The target is a bacterial polymerase beta nucleotidyltransferase domain-containing protein.

Target sequence: MVDKKIVAKVKFFIHKLEKSGLDISSAYFYGSCVSGNAKSHSDIDVAIISKGFTGDIAKDIKTILPALKEADSKIETVRFRPDDFRDENPLVWEIKNKGVRVF

Starting minibinder sequence: MSKRRRARYALVNALNKGITLSKERARRLIRKEGRRYGASEEAIREAVAIKEDSSSLEDLSRRIRELLREVERQ

The two are predicted to dock like this:
Amino acid sequence: MVDKKIVAKVKFFIHKLEKSGLDISSAYFYGSCVSGNAKSHSDIDVAIISKGFTGDIAKDIKTILPALKEADSKIETVRFRPDDFRDENPLVWEIKNKGVRVF
Amino acid sequence: MSKRRRARYALVNALNKGITLSKERARRLIRKEGRRYGASEEAIREAVAIKEDSSSLEDLSRRIRELLREVERQ
Repeated sequence: MVDKKIVAKVKFFIHKLEKSGLDISSAYFYGSCVSGNAKSHSDIDVAIISKGFTGDIAKDIKTILPALKEADSKIETVRFRPDDFRDENPLVWEIKNKGVRVF
Repeated sequence: MSKRRRARYALVNALNKGITLSKERARRLIRKEGRRYGASEEAIREAVAIKEDSSSLEDLSRRIRELLREVERQ
């Protein structure tokens, strides 16, 4: 189970992304915060799936940075276009099978 | 998917997550994820070099995409 304070922070972040015009298909918690290994210093691992991402990592990071700075510096993102959110990628498999959907 | 392909994919994923990390944190992440999926030490060193030797965010992004394309061509 993901901590309610962490859930609130990530929902705020996603809300800010949507207000900036990003069309979000889905978002997931994954990694240590869903495996029960999270500590107070742990990053909050969030996957975001959106048609608005270009696949150019530099551009896509710039798209999310303003919302990220407003939310929490501990949020670490991975970004996917829907077409790239496929099980052949072992991280995608992990997110789908062990993650917790937040959006 | 072959073991080699999964390991290389894992390195791409680690590079993508590590793009916003310090070189030290990214190196640890790349090593951890590469070893988790059985990447050779040579492949891990090459991935670390991609992060450490890139001259800009754009250069790093381009090199990561090139590695991904190689993985997908298998």

All structures and outcomes here are computed, so every change in binding is a prediction rather than a measurement.

## Step 1: Asn16

What comes of changing the binder's asparagine 16 to glutamate, in helix 1?

Predicted binding is about the same, and the edit is not kept. Asn16 rests against the target's Ile57, and so does Glu16. The added length and negative charge find no new partner.

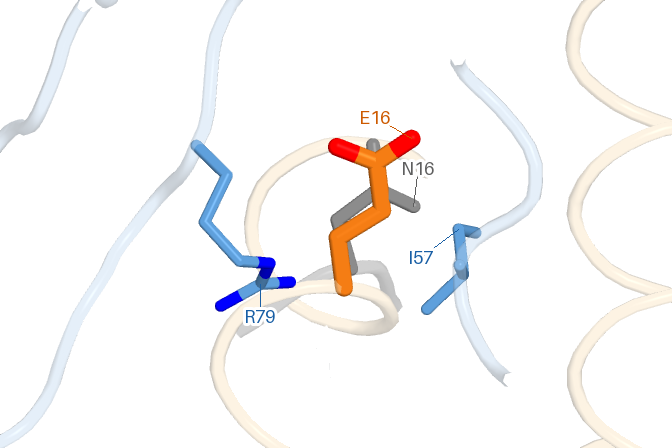
Asparagine 16 to glutamate beside the target's Ile57 and Arg79, with the old side chain gray, the new one orange and target residues blue. Only one of the repeated predictions is pictured each time, with dashes for its possible hydrogen bonds; the text follows the consensus of the predictions, so the two can differ.

## Step 2: Arg6

How does the binder fare with arginine 6 to phenylalanine, earlier in the same helix?

The edit is predicted to impair binding and is dropped. Arg6 lies against Pro90 in the target. An aromatic ring can pair well with proline, but this variant cannot be placed reliably on the target, so the cause of the loss is uncertain.

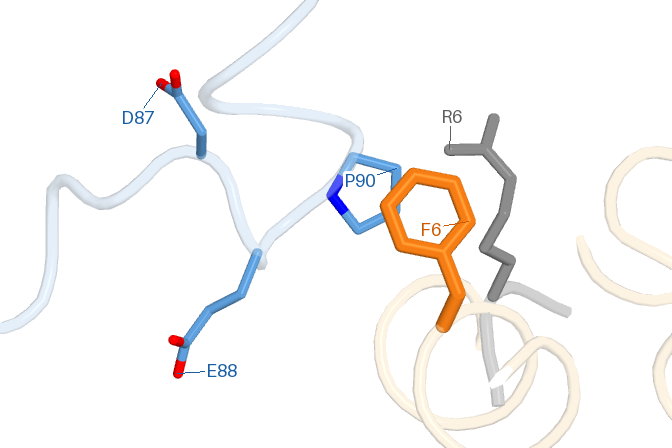
Arginine 6 to phenylalanine, with the target's Asp87, Glu88 and Pro90.

## Step 3: Met1

At the binder's N-terminus, what is the effect of methionine 1 to aspartate?

The variant scores level with the starting design, which stays in place. Met1 touches the target's Glu88, whereas Asp1 settles on no partner. The methionine contact probably contributes little, as is common at a flexible chain end.

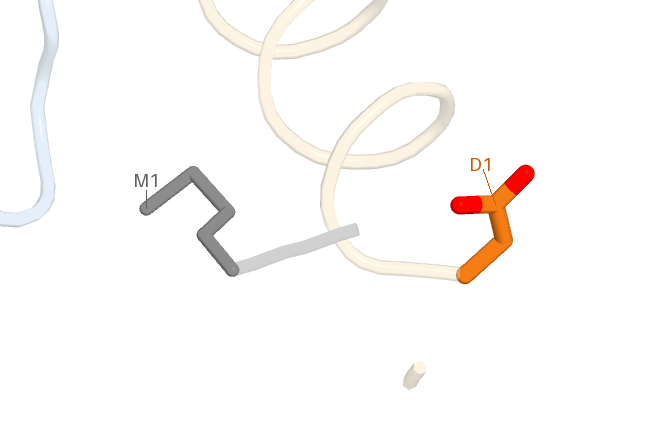
Methionine 1 to aspartate, with the old binder laid onto the new pose and no target residue near enough to draw.

## Step 4: Arg65

What happens in the binder's helix 4 with arginine 65 to glutamine?

This edit is predicted to improve binding, and it gives the best design so far. Arg65 forms a salt bridge with the target's Asp56; Gln65 instead hydrogen bonds to the backbone of neighboring Gly55. A surface salt bridge can be worth little once the costs of shedding water and fixing a long side chain are paid, so a smaller, neutral residue may suit this loop better.

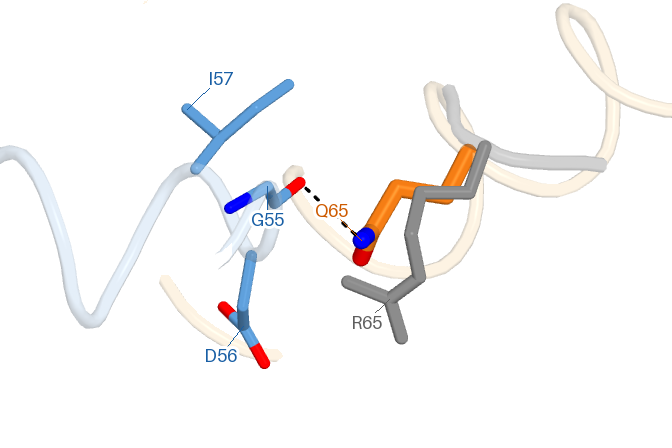
Arginine 65 to glutamine, with the target's Gly55, Asp56 and Ile57.

## Step 5: Asn16

With Gln65 in place, how does the binder respond to asparagine 16 to aspartate?

It is predicted to bind better, and Asp16 is carried forward. In the best design so far, Asn16 hydrogen bonds to the target's Arg79. Aspartate keeps nearly the same shape and turns that bond into a salt bridge. Helix 4 also gains contacts: the binder's Leu57 with the target's Lys62, and its Ser61 and Gln65 with the target's Ile57.

Glutamate brought the same charge in step 1 without benefit. Side-chain length may therefore matter, although that comparison was made before Gln65 was present.

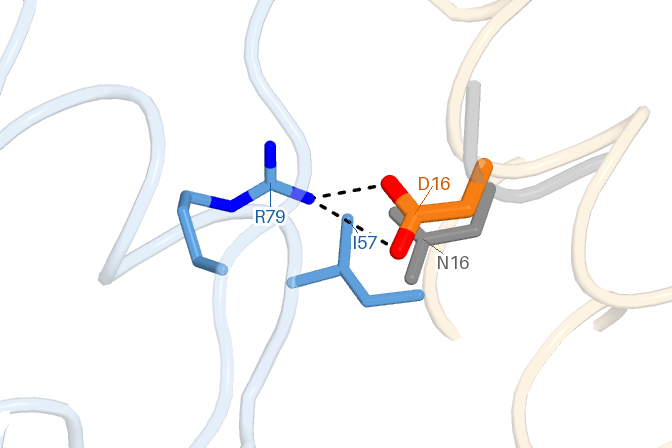
Asparagine 16 to aspartate, with the target's Ile57 and Arg79.

## Step 6: Leu57

What follows from leucine 57 to tyrosine in the binder's helix 4?

The variant scores far below the best design so far, so leucine stays. Leu57 sits against the target's Ala58 and Lys62, while tyrosine meets Ala58 and Ile61. The binder's Ile19 loses touch with the target's Ile57, and its Ser61 loses a hydrogen bond to that residue's backbone. New contacts from the binder's Arg5 to Glu88 and Gln65 to Asp56 do not compensate. The bulky, rigid ring plausibly disturbs how the binder sits on this target helix.

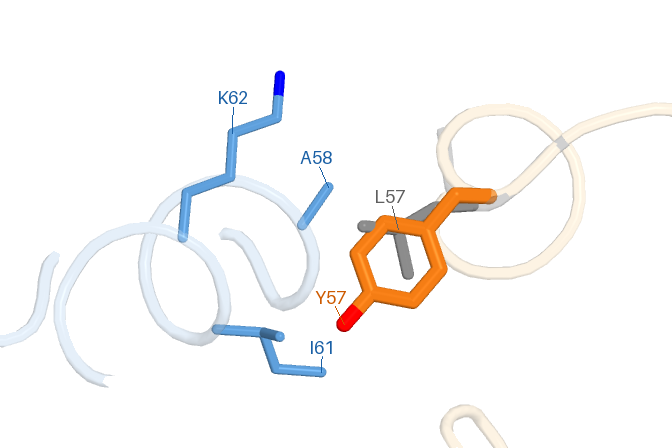
Leucine 57 to tyrosine, with the target's Ala58, Ile61 and Lys62.

## Step 7: Lys17

Back in the binder's helix 1, what does lysine 17 to arginine do?

It scores above the best design so far and replaces it. Lys17 forms a salt bridge with the target's Asp45. Arg17 gives this up to hydrogen bond with Tyr30 and lie against both Tyr30 and Leu91. Arginine's flat guanidinium group can pack and donate hydrogen bonds at once, which likely suits this partly aromatic, partly nonpolar patch.

Elsewhere, the binder's Leu57 gains contact with the target's Ile61, its Ser61 loses the backbone hydrogen bond to Ile57, and its Glu33 comes near the like-charged Glu94.

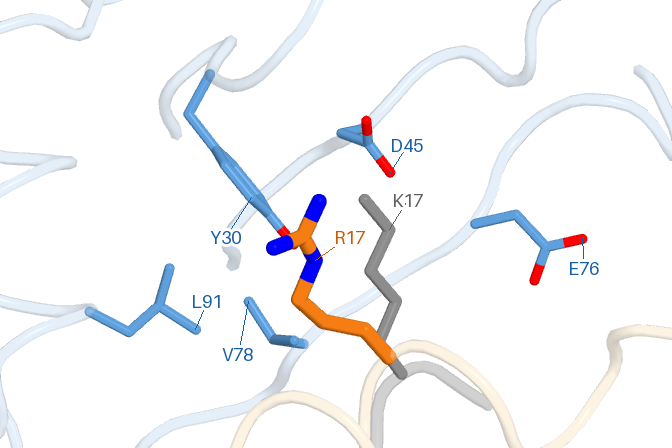
Lysine 17 to arginine, with the target's Tyr30, Asp45, Glu76, Val78 and Leu91.

## Step 8: Asn13

One helical turn away, what is the result of changing the binder's asparagine 13 to glutamine?

The design is predicted to bind much worse, and the edit is discarded. Asn13 hydrogen bonds to the target's Asn89 and nestles against Leu91. Gln13 touches both but makes no hydrogen bond, and the binder's Gln65 picks up a contact with Asp56. One extra methylene seems enough to put the amide out of position.

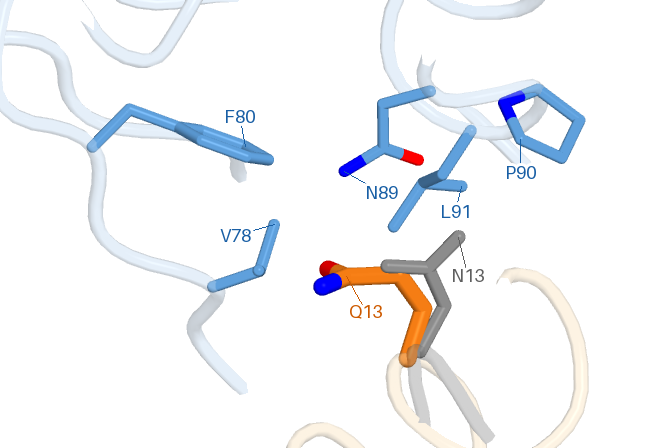
Asparagine 13 to glutamine, with the target's Val78, Phe80, Asn89, Pro90 and Leu91.

## Step 9: Glu58

How does glutamate 58 to aspartate, in the binder's helix 4, compare?

Predicted binding hardly moves, and Glu58 remains. Either acid forms a salt bridge with the target's Lys62, whose long, flexible side chain can presumably accommodate both lengths.

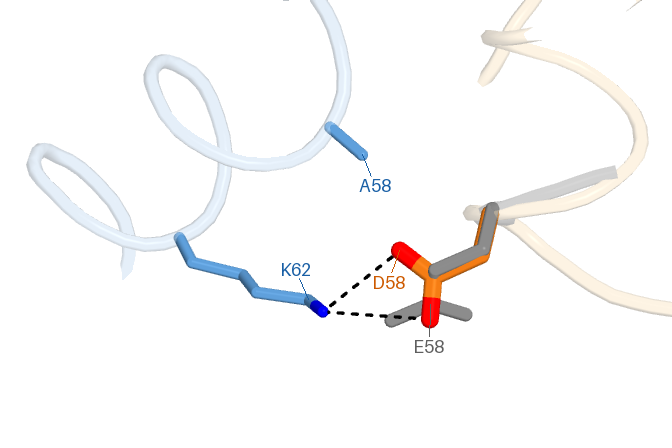
Glutamate 58 to aspartate, with the target's Ala58 and Lys62.

## Step 10: Arg25

In the binder's helix 2, what comes of arginine 25 to lysine?

The variant scores about even with the best design so far and is not adopted. Arg25 forms a salt bridge with the target's Asp43, which Lys25 only grazes. Either the bridge adds little or a nearby positive charge serves just as well.

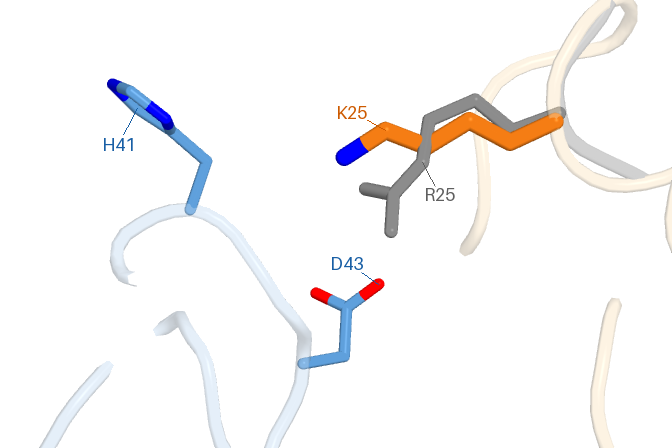
Arginine 25 to lysine, with the target's His41 and Asp43.

## Step 11: Gln65

What happens if the binder is edited from glutamine 65 to serine?

No clear change in binding is predicted, so glutamine stays. By now Gln65 leans on the target's Ile57 and hydrogen bonds to its backbone, while the shorter Ser65 makes no lasting contact. This suggests that the gain in step 4 owes more to removing arginine than to any bond glutamine makes.

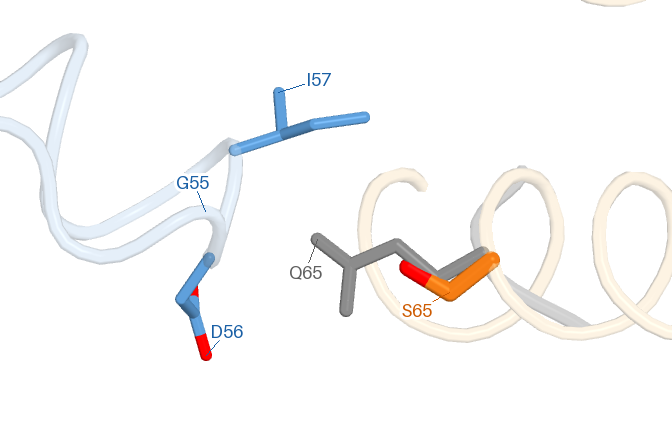
Glutamine 65 to serine, with the target's Gly55, Asp56 and Ile57.

## Step 12: Tyr9

What is the effect of tyrosine 9 to histidine in the binder's helix 1?

The two designs are predicted to bind about equally, and Tyr9 is retained. Tyrosine spreads across the target's Glu88, Asn89 and Pro90. The smaller histidine ring lets go of Glu88, keeps the other contacts and adds a hydrogen bond to Asn89. The lost packing and the new bond may roughly cancel.

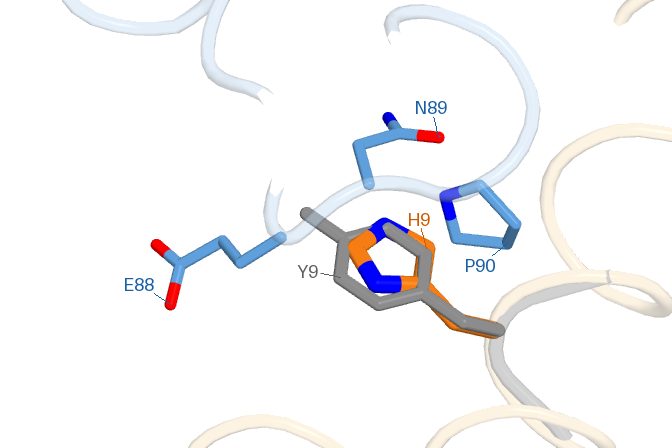
Tyrosine 9 to histidine, with the target's Glu88, Asn89 and Pro90.

## Step 13: Asn13

How does the binder fare with asparagine 13 to isoleucine?

This edit is predicted to impair binding severely and is set aside. Ile13 presses against the target's Asn89, Pro90 and Leu91, but its hydrocarbon side chain cannot hydrogen bond to Asn89. The binder also gains contacts from Thr20 to the target's Ile61 and from Gln65 to Asp56. Extra packing apparently cannot replace the polar pairing.

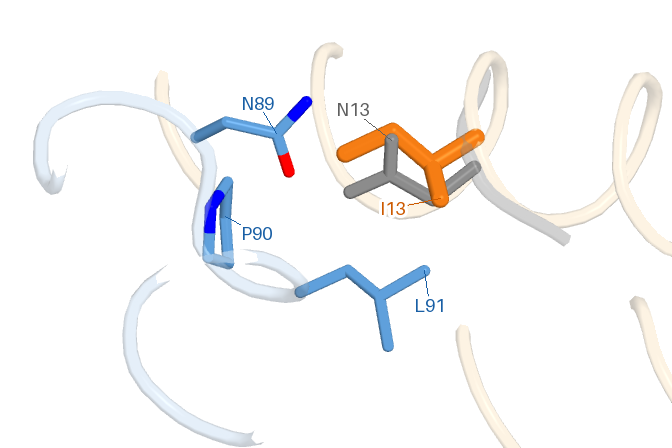
Asparagine 13 to isoleucine, with the target's Asn89, Pro90 and Leu91.

## Step 14: Asn13

And what of asparagine 13 to aspartate at the same binder position?

It scores far below the best design so far, so Asn13 stays. Asp13 still touches the target's Leu91 but hydrogen bonds to Tyr30 instead of Asn89. Its binder neighbors shift too: Tyr9 leaves Glu88 and Asn89, and Arg17 trades its packing on Tyr30 for a salt bridge with Asp45. Fresh contacts from the binder's Met1 to Pro90 and Arg6 to Glu94 do not rescue it.

Aspartate has asparagine's size but lacks its hydrogen bond donor. Every replacement tried here loses the bond to Asn89, making that the likeliest common cause.

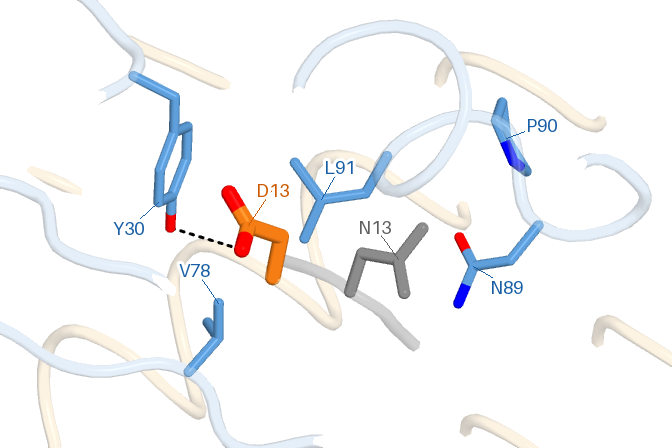
Asparagine 13 to aspartate, with the target's Tyr30, Val78, Asn89, Pro90 and Leu91.

## Step 15: Arg5

Near the start of the binder's helix 1, what does arginine 5 to lysine do?

Predicted binding is essentially unchanged, and the edit is not taken up. In the best design so far, Arg5 only brushes the target's Glu88, and Lys5 holds no consistent contact. There seems to be little to lose here.

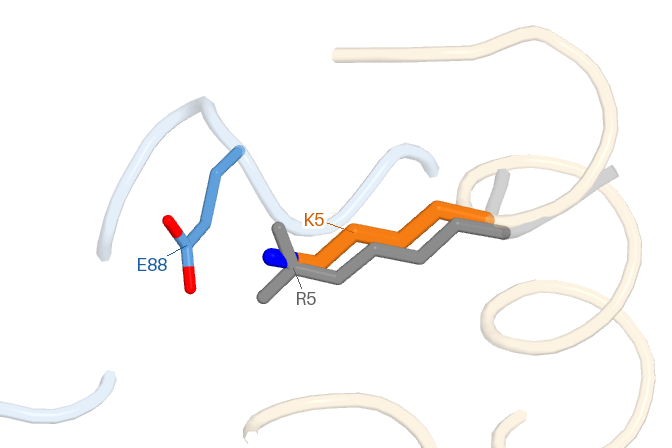
Arginine 5 to lysine, with the target's Glu88.

## Step 16: Arg17

What follows from changing the binder's arginine 17 to glutamate?

The variant is predicted to bind worse, so Arg17 is kept. Glu17 still touches the target's Leu91 but loses both the hydrogen bond and the packing with Tyr30. It also brings a negative charge near the target's Asp45, which may repel it. Like step 7, this points to the value of engaging Tyr30.

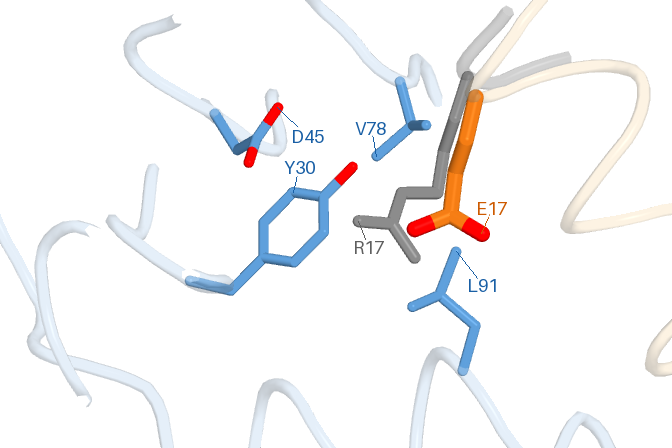
Arginine 17 to glutamate, with the target's Tyr30, Asp45, Val78 and Leu91.

## What the target wants

The best design overall combines arginine 65 to glutamine, asparagine 16 to aspartate and lysine 17 to arginine. It is predicted to bind far better than the starting design, with a confidently modelled interface.

Final sequence: MSKRRRARYALVNALDRGITLSKERARRLIRKEGRRYGASEEAIREAVAIKEDSSSLEDLSRRIQELLREVERQ

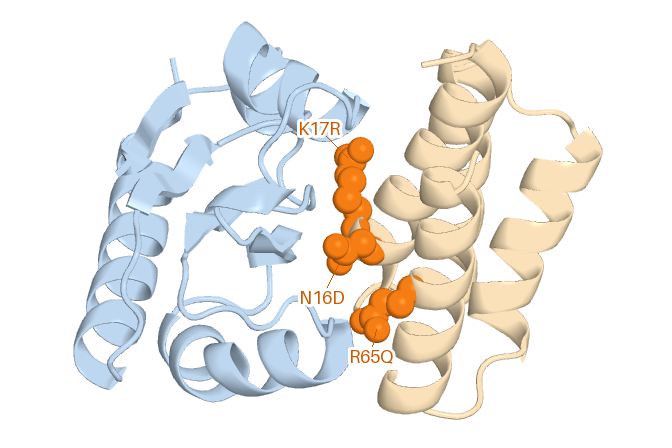
The whole final complex, with the target pale blue, the binder pale orange and the side chains that differ from the start as orange spheres.

The predictions favor a closely matched polar face on the binder's helix 1: asparagine at 13 to hydrogen bond with the target's Asn89, aspartate at 16 to pair with Arg79, and arginine at 17 to engage Tyr30 and Leu91. Tyrosine and histidine serve equally at 9, against the target's Asn89 and Pro90.

On helix 4, they favor leucine at 57 against the target's Ala58 and Ile61, and a neutral polar residue at 65. Either acid works at 58, opposite the target's Lys62. Binder positions 1, 5 and 25 tolerate the edits tried.

The predictions argue most strongly against lengthening, charging or removing the amide at binder position 13, and against tyrosine at 57. They also disfavor glutamate at 17, arginine at 65 and, with less certainty, phenylalanine at 6.